A phenylalanine on one of the target's loops is the landmark of this binding site, an aromatic ring next to a patch of strands bearing two arginines and two more phenylalanines. The target is a vertebrate UBX domain-containing protein, and the binder is a 123-residue nanobody. Every structure and binding effect described here comes from computation rather than experiment.

Target sequence: SQRDAQEKEIAEQAKREQLKQEKQQEKEALMASLAESLPPEPAAEGAEAPVTRLRVRTPQGEFLERRFLVSQPLRALITFVASRGFAQRDFKLLTTFPRRDLSVLDPDKSFEELKLFPQETLFLEARN

Starting nanobody: QVQLQESGGGLVQAGGSLRLSCAASGRTGSFLATGWFRQAPGKEREFVTAISDGGTVINYADSVKGRFTISRDNAKNTAYLQMNSLKPEDTAVYYCAGVFMNSDGELGLKEYWGQGTQVTVSS

Folding the sequences together gives this model.
């Protein structure tokens, strides 16, 4: 009957909306987990080891900024930007002058080894 | 589609000053970052300085720190390099490079380079 078809359509819409909400909650939980996994942010002054200040410009024009020890690995920066919603799967992380795609480098190399100190500005570029 | 034009180069005595400009024209979105490079005769091109569209200096080469200042005017899509206390070692062709995100909705960063402007510092 037409009532049965309409009820089936409404139920399928409700399932679709519930799945969408569940995927959003999973994304938010992953982002929170990534944020919790970051090493402590070193102090702006008086840190016991050399510090780098990294700024990441999002495609929307916002800047994500965080301090790291220069001895920390690139993975920490990748984790930081992912915790803010910019997963490496979806975005390249680039330097300029020269252009380097940090997303293809060994994430266990330190900021010191990659010459990303004492400060650097990086840019996010969406992948296809 | 983006063109970068340097200006302000020339001949100057040691100790003098010059101000270089890098103006962007054509189809531009935001002028996200501007860099200056220089190439002296017989040498590799070297980084001088760069600034982001937020006005934060990205870096200065050690050889120019304290003498050169980069700035930008986002309304004019123009970046400036103020060069003070010039030395004969600063003699080079100075190139501007710019990073843009296209204004037609395309997500992507593109680098463009100017043709260069000669700076000659006489002793």
């Amino acid at each position: 009957s037409q009532r049965d078809a309409q009820e089936k359509e409404i139920a399928e819409q409700a399932k679709r909306e519930q799945l969408k909400q569940e995927k959003q909650q999973e994304k938010e939980a992953l982002m929170a987990s990534l944020a919790e996994s970051l090493p402590p942010e070193p102090a702006a002054e008086g840190a016991e080891a050399p510090v780098t200040r990294l700024r990441v410009r999002t495609p929307q024009g916002e800047f994500l900024e965080r301090r790291f020890l220069v001895s920390q690995p690139l993975r920490a920066l990748i984790t930081f930007v992912a915790s803010r919603g910019f997963a490496q799967r979806d975005f390249k992380l680039l330097t300029t002058f020269p252009r380097r795609d940090l997303s293809v480098l060994d994430p266990d190399k330190s900021f010191e080894e990659l010459k990303l100190f004492p400060q650097e500005t990086l840019f996010l570029e969406a992948r296809n | 589609q983006v063109q970068l034009q340097e200006s302000g180069g020339g001949l100057v005595q040691a100790g003098g000053s010059l101000r270089l400009s890098c103006a962007a024209s054509g189809r531009t979105g935001s002028f996200l970052a501007t860099g200056w490079f220089r190439q002296a005769p017989g040498k590799e091109r070297e980084f001088v300085t760069a600034i982001s569209d937020g006005g934060t200096v990205i870096n200065y080469a050690d050889s120019v720190k304290g003498r050169f200042t980069i700035s930008r005017d986002n309304a004019k899509n123009t970046a400036y390099l103020q060069m003070n206390s010039l030395k004969p070692e600063d003699t080079a062709v100075y190139y501007c490079a710019g990073v843009f995100m296209n204004s037609d909705g395309e997500l992507g960063l593109k680098e463009y380079w100017g043709q260069g402007t000669q700076v000659t510092v006489s002793s």

Numbering runs sequentially along each chain, without an antibody scheme. At the start, the binder's Phe37, Phe47, Ala50, Ala97, Val99 and Glu111 surround that landmark, the target's Phe97. Each round makes one mutation in the incumbent, the best nanobody so far.

## Round 1: Ile58 to Leu

With Ile58 mutated to Leu in CDR2, predicted binding drops. The isoleucine packs against the target's Thr121 and makes a backbone hydrogen bond to Gln119, while the leucine variant has no reliable placement. The two side chains are the same size, so branching may matter here.

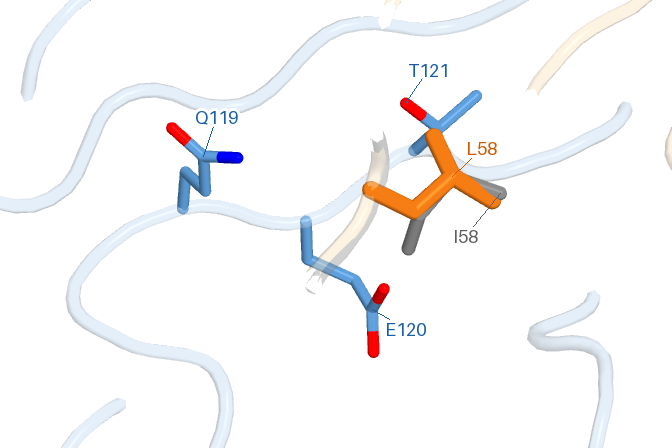
Ile58 to Leu laid onto the earlier pose, with the old side chain gray, the new one orange and the target's Gln119, Glu120 and Thr121 blue. Dashes in these pictures mark polar contacts in a single prediction; the text goes by what most predictions agree on, which may be fewer bonds.

## Round 2: Glu111 to Tyr

Once Glu111 in CDR3 becomes Tyr, the modelled interaction strengthens. Glutamate only leans on the target's Phe97. Tyrosine packs against Thr96, Phe97 and Arg99 and hydrogen-bonds to the Thr96 backbone. A ring with a polar tip seems to suit this loop, even though the binder's Leu109 loses touch with the target's Phe123. Tyr111 joins the incumbent.

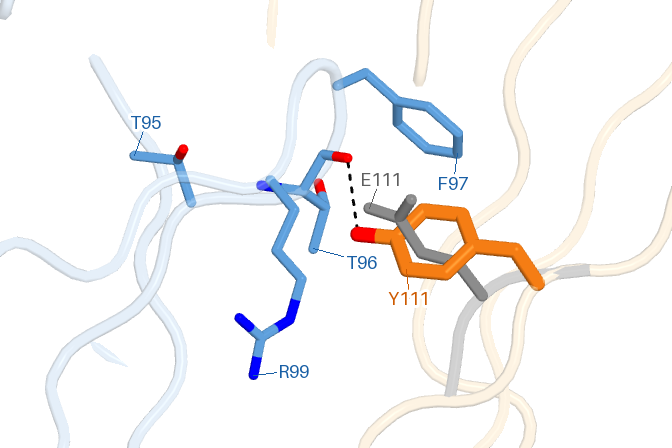
Glu111 to Tyr beside the target's Thr96, Phe97 and Arg99.

## Round 3: Leu109 to His

Swapped into the incumbent, Leu109 to His greatly boosts predicted binding. The CDR3 leucine rests on the target's Leu94, whereas histidine lies against Arg57 and Phe123, both plausible partners for a flat, polar ring.

The pose shifts as well. The binder's Leu32 gains the target's Phe63, Thr96 and Thr121, while its Thr56 stops packing on the target's Arg55. The binder's Asp53 gives up its salt bridge to Arg57 and now pairs with Arg55. The benefit may therefore come from the whole rearrangement. His109 is carried forward.

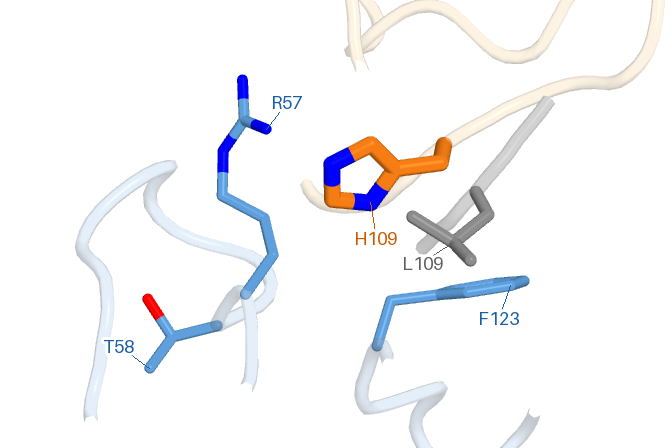
Leu109 to His near the target's Arg57 and Phe123, with the old binder laid onto the new pose.

## Round 4: Asp53 to Leu

Asp53 to Leu is predicted to lower affinity sharply. Besides its salt bridge to the target's Arg55, this CDR2 aspartate packs on Phe63. Leucine could in principle cover a ring but cannot pair with a charge, and the variant finds no dependable pose.

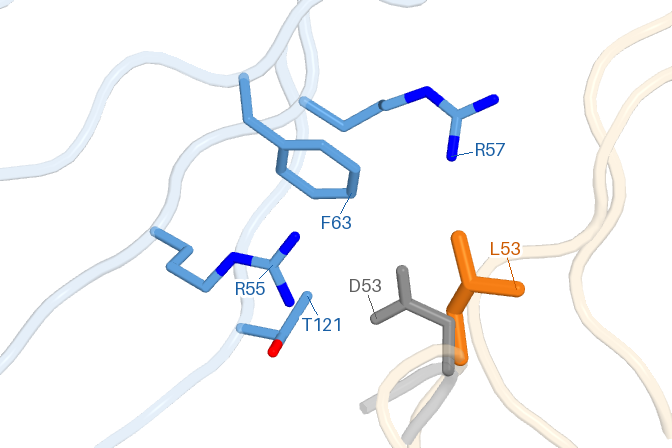
Asp53 to Leu near the target's Arg55, Arg57 and Phe63.

## Round 5: Tyr111 to Leu

The modelled complex suggests that Tyr111 to Leu loosens binding considerably. In the incumbent, tyrosine reaches the target's Thr96, Phe97, Arg99 and Phe123 and keeps its hydrogen bond to the Thr96 backbone. With leucine, the docking becomes uncertain. Hydrophobicity alone appears insufficient, though ring and hydroxyl vanish together and cannot be weighed separately.

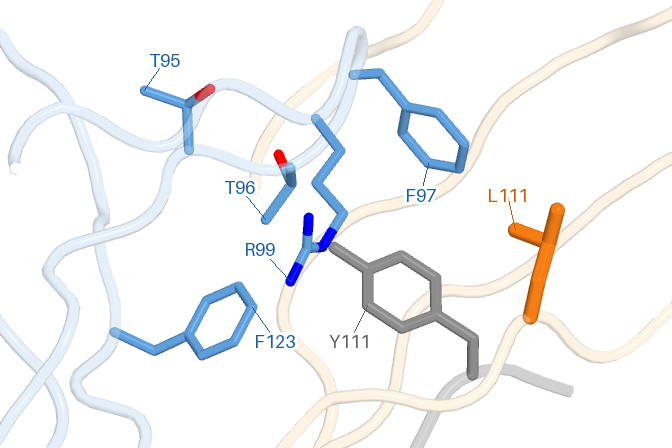
Tyr111 to Leu among the target's Thr96, Phe97, Arg99 and Phe123.

## Round 6: Asp53 to Trp

Asp53 to Trp greatly weakens computed binding. A large indole might stack on the target's Arg55 or Phe63, but no credible complex emerges. As with leucine, the salt bridge is impossible, and extra surface does not seem to compensate.

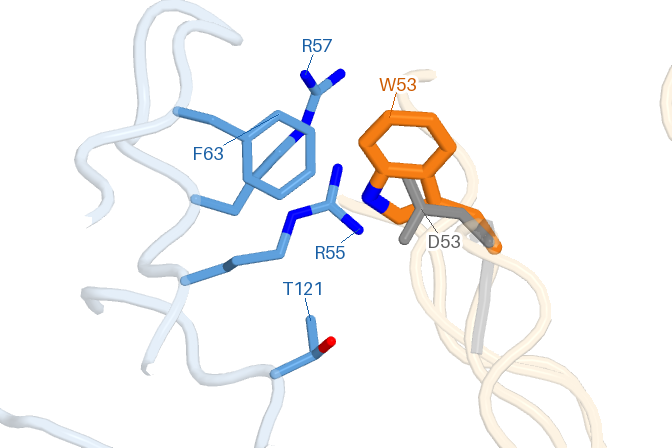
Asp53 to Trp beside the target's Arg55, Arg57 and Phe63.

## Round 7: Ser52 to Arg

With Ser52 mutated to Arg, predicted binding falls steeply. This CDR2 serine only grazes the target's Thr121, and the arginine variant cannot be placed with confidence. A lightly engaged residue may still have little room around it.

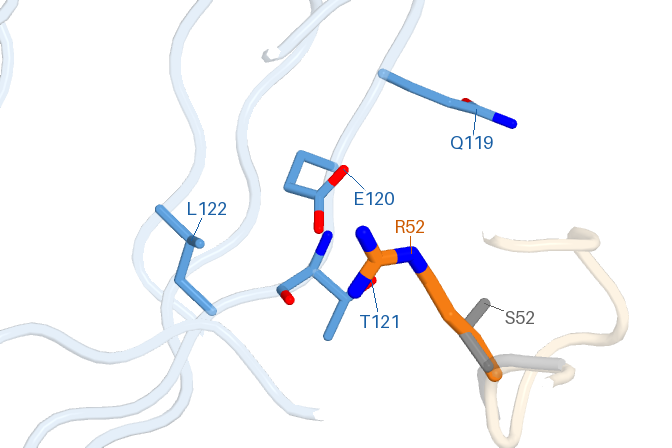
Ser52 to Arg laid onto the earlier pose, near the target's Gln119, Glu120 and Thr121.

## Round 8: Gly35 to Leu

Once Gly35 in CDR1 becomes Leu, the modelled interaction weakens badly. Glycine just brushes the target's Phe97, and leucine leaves the pose unresolved. The absence of a side chain may be what makes space for the target's ring.

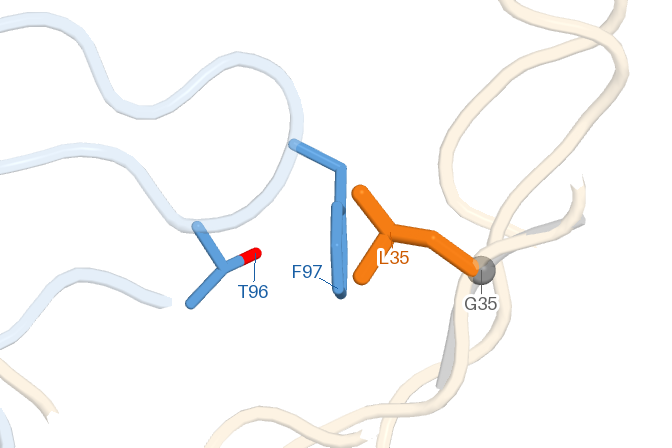
Gly35 to Leu laid onto the earlier pose, by the target's Thr96 and Phe97.

## Round 9: Ser52 to Leu

Introduced into the incumbent, Ser52 to Leu severely impairs predicted binding. Serine's faint contact with the target's Thr121 again gives way to an uncertain complex. Since charged and neutral replacements fare alike, added bulk or the missing hydroxyl is a likelier cause than charge.

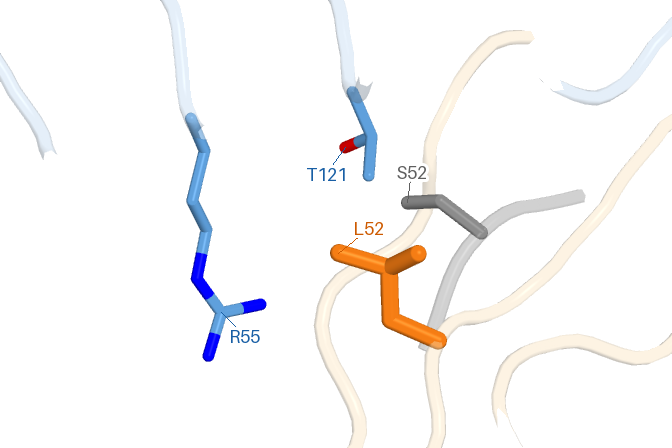
Ser52 to Leu near the target's Arg55 and Thr121.

## Round 10: Leu107 to Ile

Leu107 to Ile in CDR3 comes out as affinity-lowering in the model. Both residues pack against the target's Pro59 and Gln60, so the contacts do not explain the loss. The incumbent keeps its leucine.

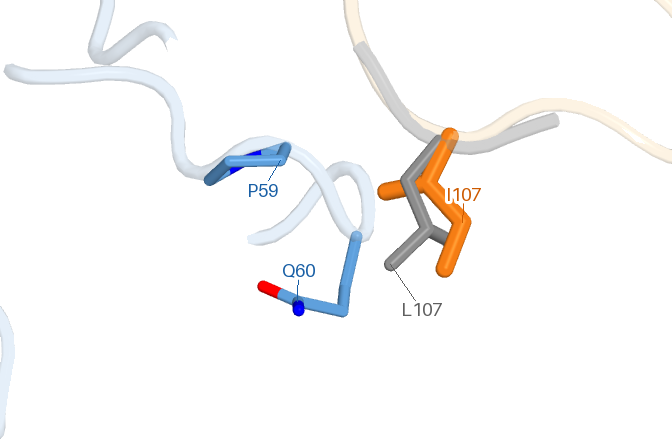
Leu107 to Ile against the target's Pro59 and Gln60.

## Round 11: Ala33 to Tyr

Modelling suggests that Ala33 to Tyr makes binding much looser. The CDR1 alanine already touches the target's Thr96 and Phe97 with just a methyl group. Tyrosine yields no convincing pose, probably because its ring needs space that the target's loop occupies.

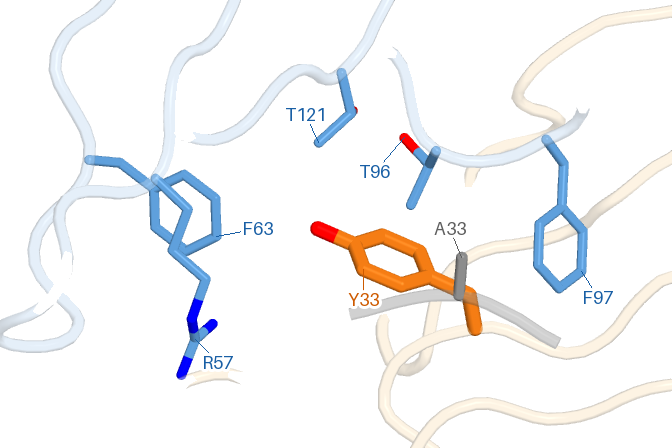
Ala33 to Tyr near the target's Phe63, Thr96 and Phe97.

## Round 12: Ile58 to Tyr

Ile58 to Tyr weakens predicted binding. In the current pose, isoleucine only skims the target's Thr96, Phe97 and Glu120. Tyrosine adds a hydrogen bond to Thr96, so the contacts alone give no reason for the decline. Together with the leucine result, this hints at a preference for isoleucine's shape.

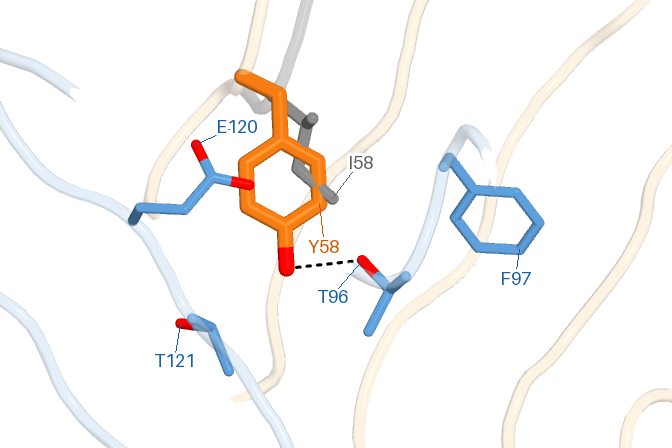
Ile58 to Tyr beside the target's Thr96, Phe97 and Glu120.

## Round 13: Thr56 to Ser

With Thr56 mutated to Ser in CDR2, computed binding holds about steady. Serine keeps the hydrogen bond to the target's Gln119 but loses the packing against it, suggesting that threonine's methyl adds little. The incumbent retains Thr56.

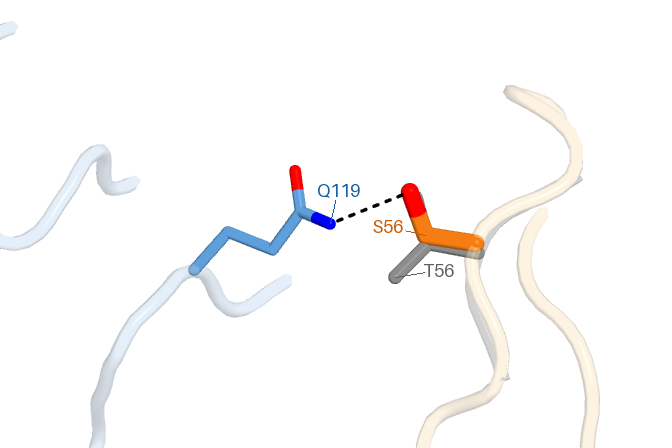
Thr56 to Ser next to the target's Gln119.

## Round 14: Asp53 to Ala

Once Asp53 becomes Ala, the predicted interaction is far weaker. Alanine makes no lasting contact with the target, giving up both Arg55 and Phe63. So small a residue is unlikely to clash, which points to the loss of aspartate's own interactions as the problem.

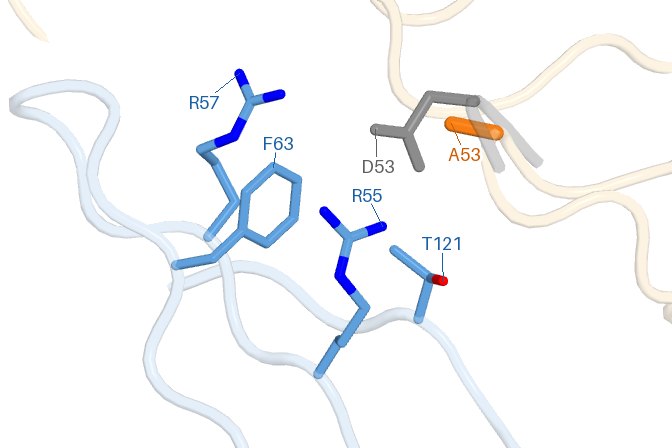
Asp53 to Ala near the target's Arg55, Arg57 and Phe63.

## Round 15: Asp53 to Tyr

Placed in the incumbent, Asp53 to Tyr heavily impairs modelled binding. The variant has no trustworthy pose, and a neutral hydroxyl seems a poor substitute for a carboxylate opposite the target's Arg55. Small, aliphatic and aromatic replacements all share one deficit, the missing negative charge.

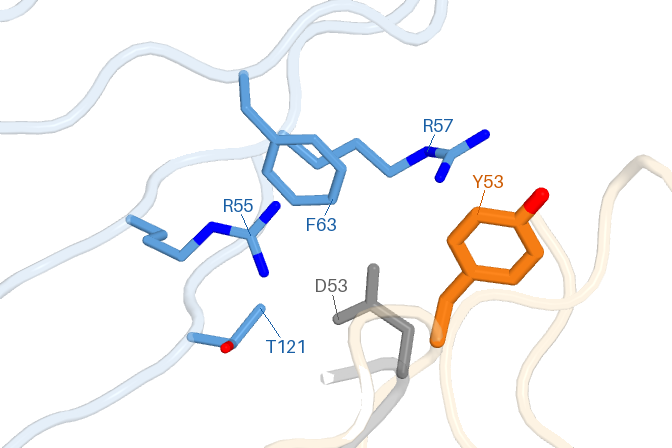
Asp53 to Tyr by the target's Arg55, Arg57 and Phe63.

## Round 16: Gly54 to Asn

Gly54 to Asn in CDR2 is predicted to enhance affinity. Glycine scarcely reaches the target's Arg55, while asparagine packs against it, right beside the binder's Asp53. A modest polar side chain plausibly adds contact without disturbing that salt bridge. Asn54 is kept.

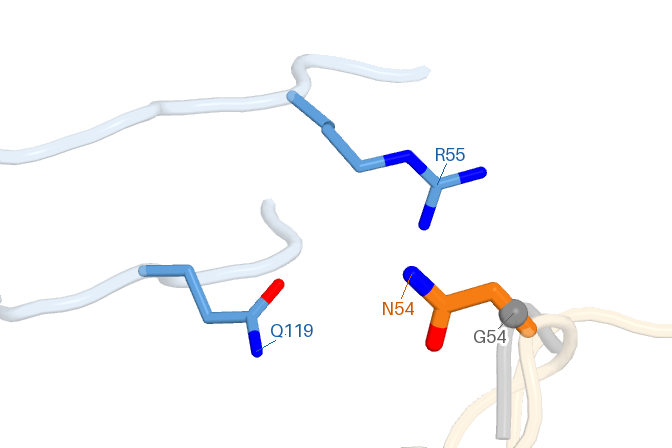
Gly54 to Asn near the target's Arg55 and Gln119.

## The resulting design

The best design combines Glu111 to Tyr, Leu109 to His and Gly54 to Asn. It is predicted to bind far better than the starting nanobody, with a confidently modelled interface.

Final nanobody: QVQLQESGGGLVQAGGSLRLSCAASGRTGSFLATGWFRQAPGKEREFVTAISDNGTVINYADSVKGRFTISRDNAKNTAYLQMNSLKPEDTAVYYCAGVFMNSDGELGHKYYWGQGTQVTVSS

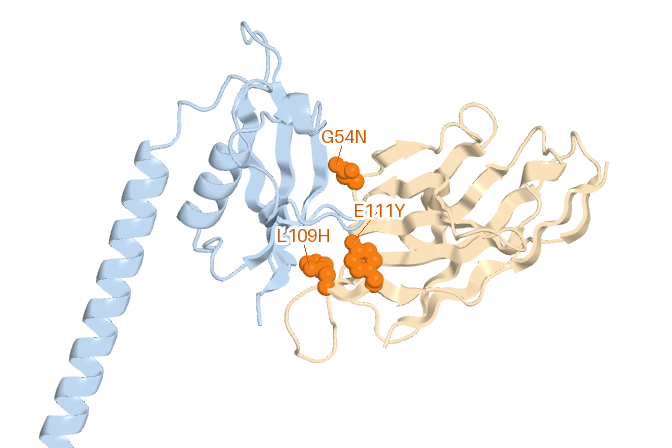
The whole final complex, with the target pale blue, the binder pale orange and the side chains that differ from the start as orange spheres.

## What this target wants

The predictions favor a snug pocket for the target's Phe97, lined by the binder's Ala33, Phe37, Ala50, Ala97 and Val99, with glycine kept at 35. They favor tyrosine at binder position 111, where it both packs on that loop and hydrogen-bonds to its backbone.

On the strands, the preferred arrangement puts the binder's His109 against the target's Arg57 and Phe123, with the binder's Leu32 spanning those two plus Phe63, Thr96 and Thr121. The target's Arg55 is best served by aspartate at binder position 53, flanked by asparagine at 54. Leucine at binder position 107 covers the target's Pro59 and Gln60, and either threonine or serine works at 56, facing Gln119.

The models disfavor removing the binder's charge at 53, trading Tyr111 for leucine, and putting bulky side chains at 33, 35 or 52. Even exchanging leucine and isoleucine at 58 or 107 costs predicted binding, so a light contact or a similar side chain is no guarantee that a mutation will be tolerated.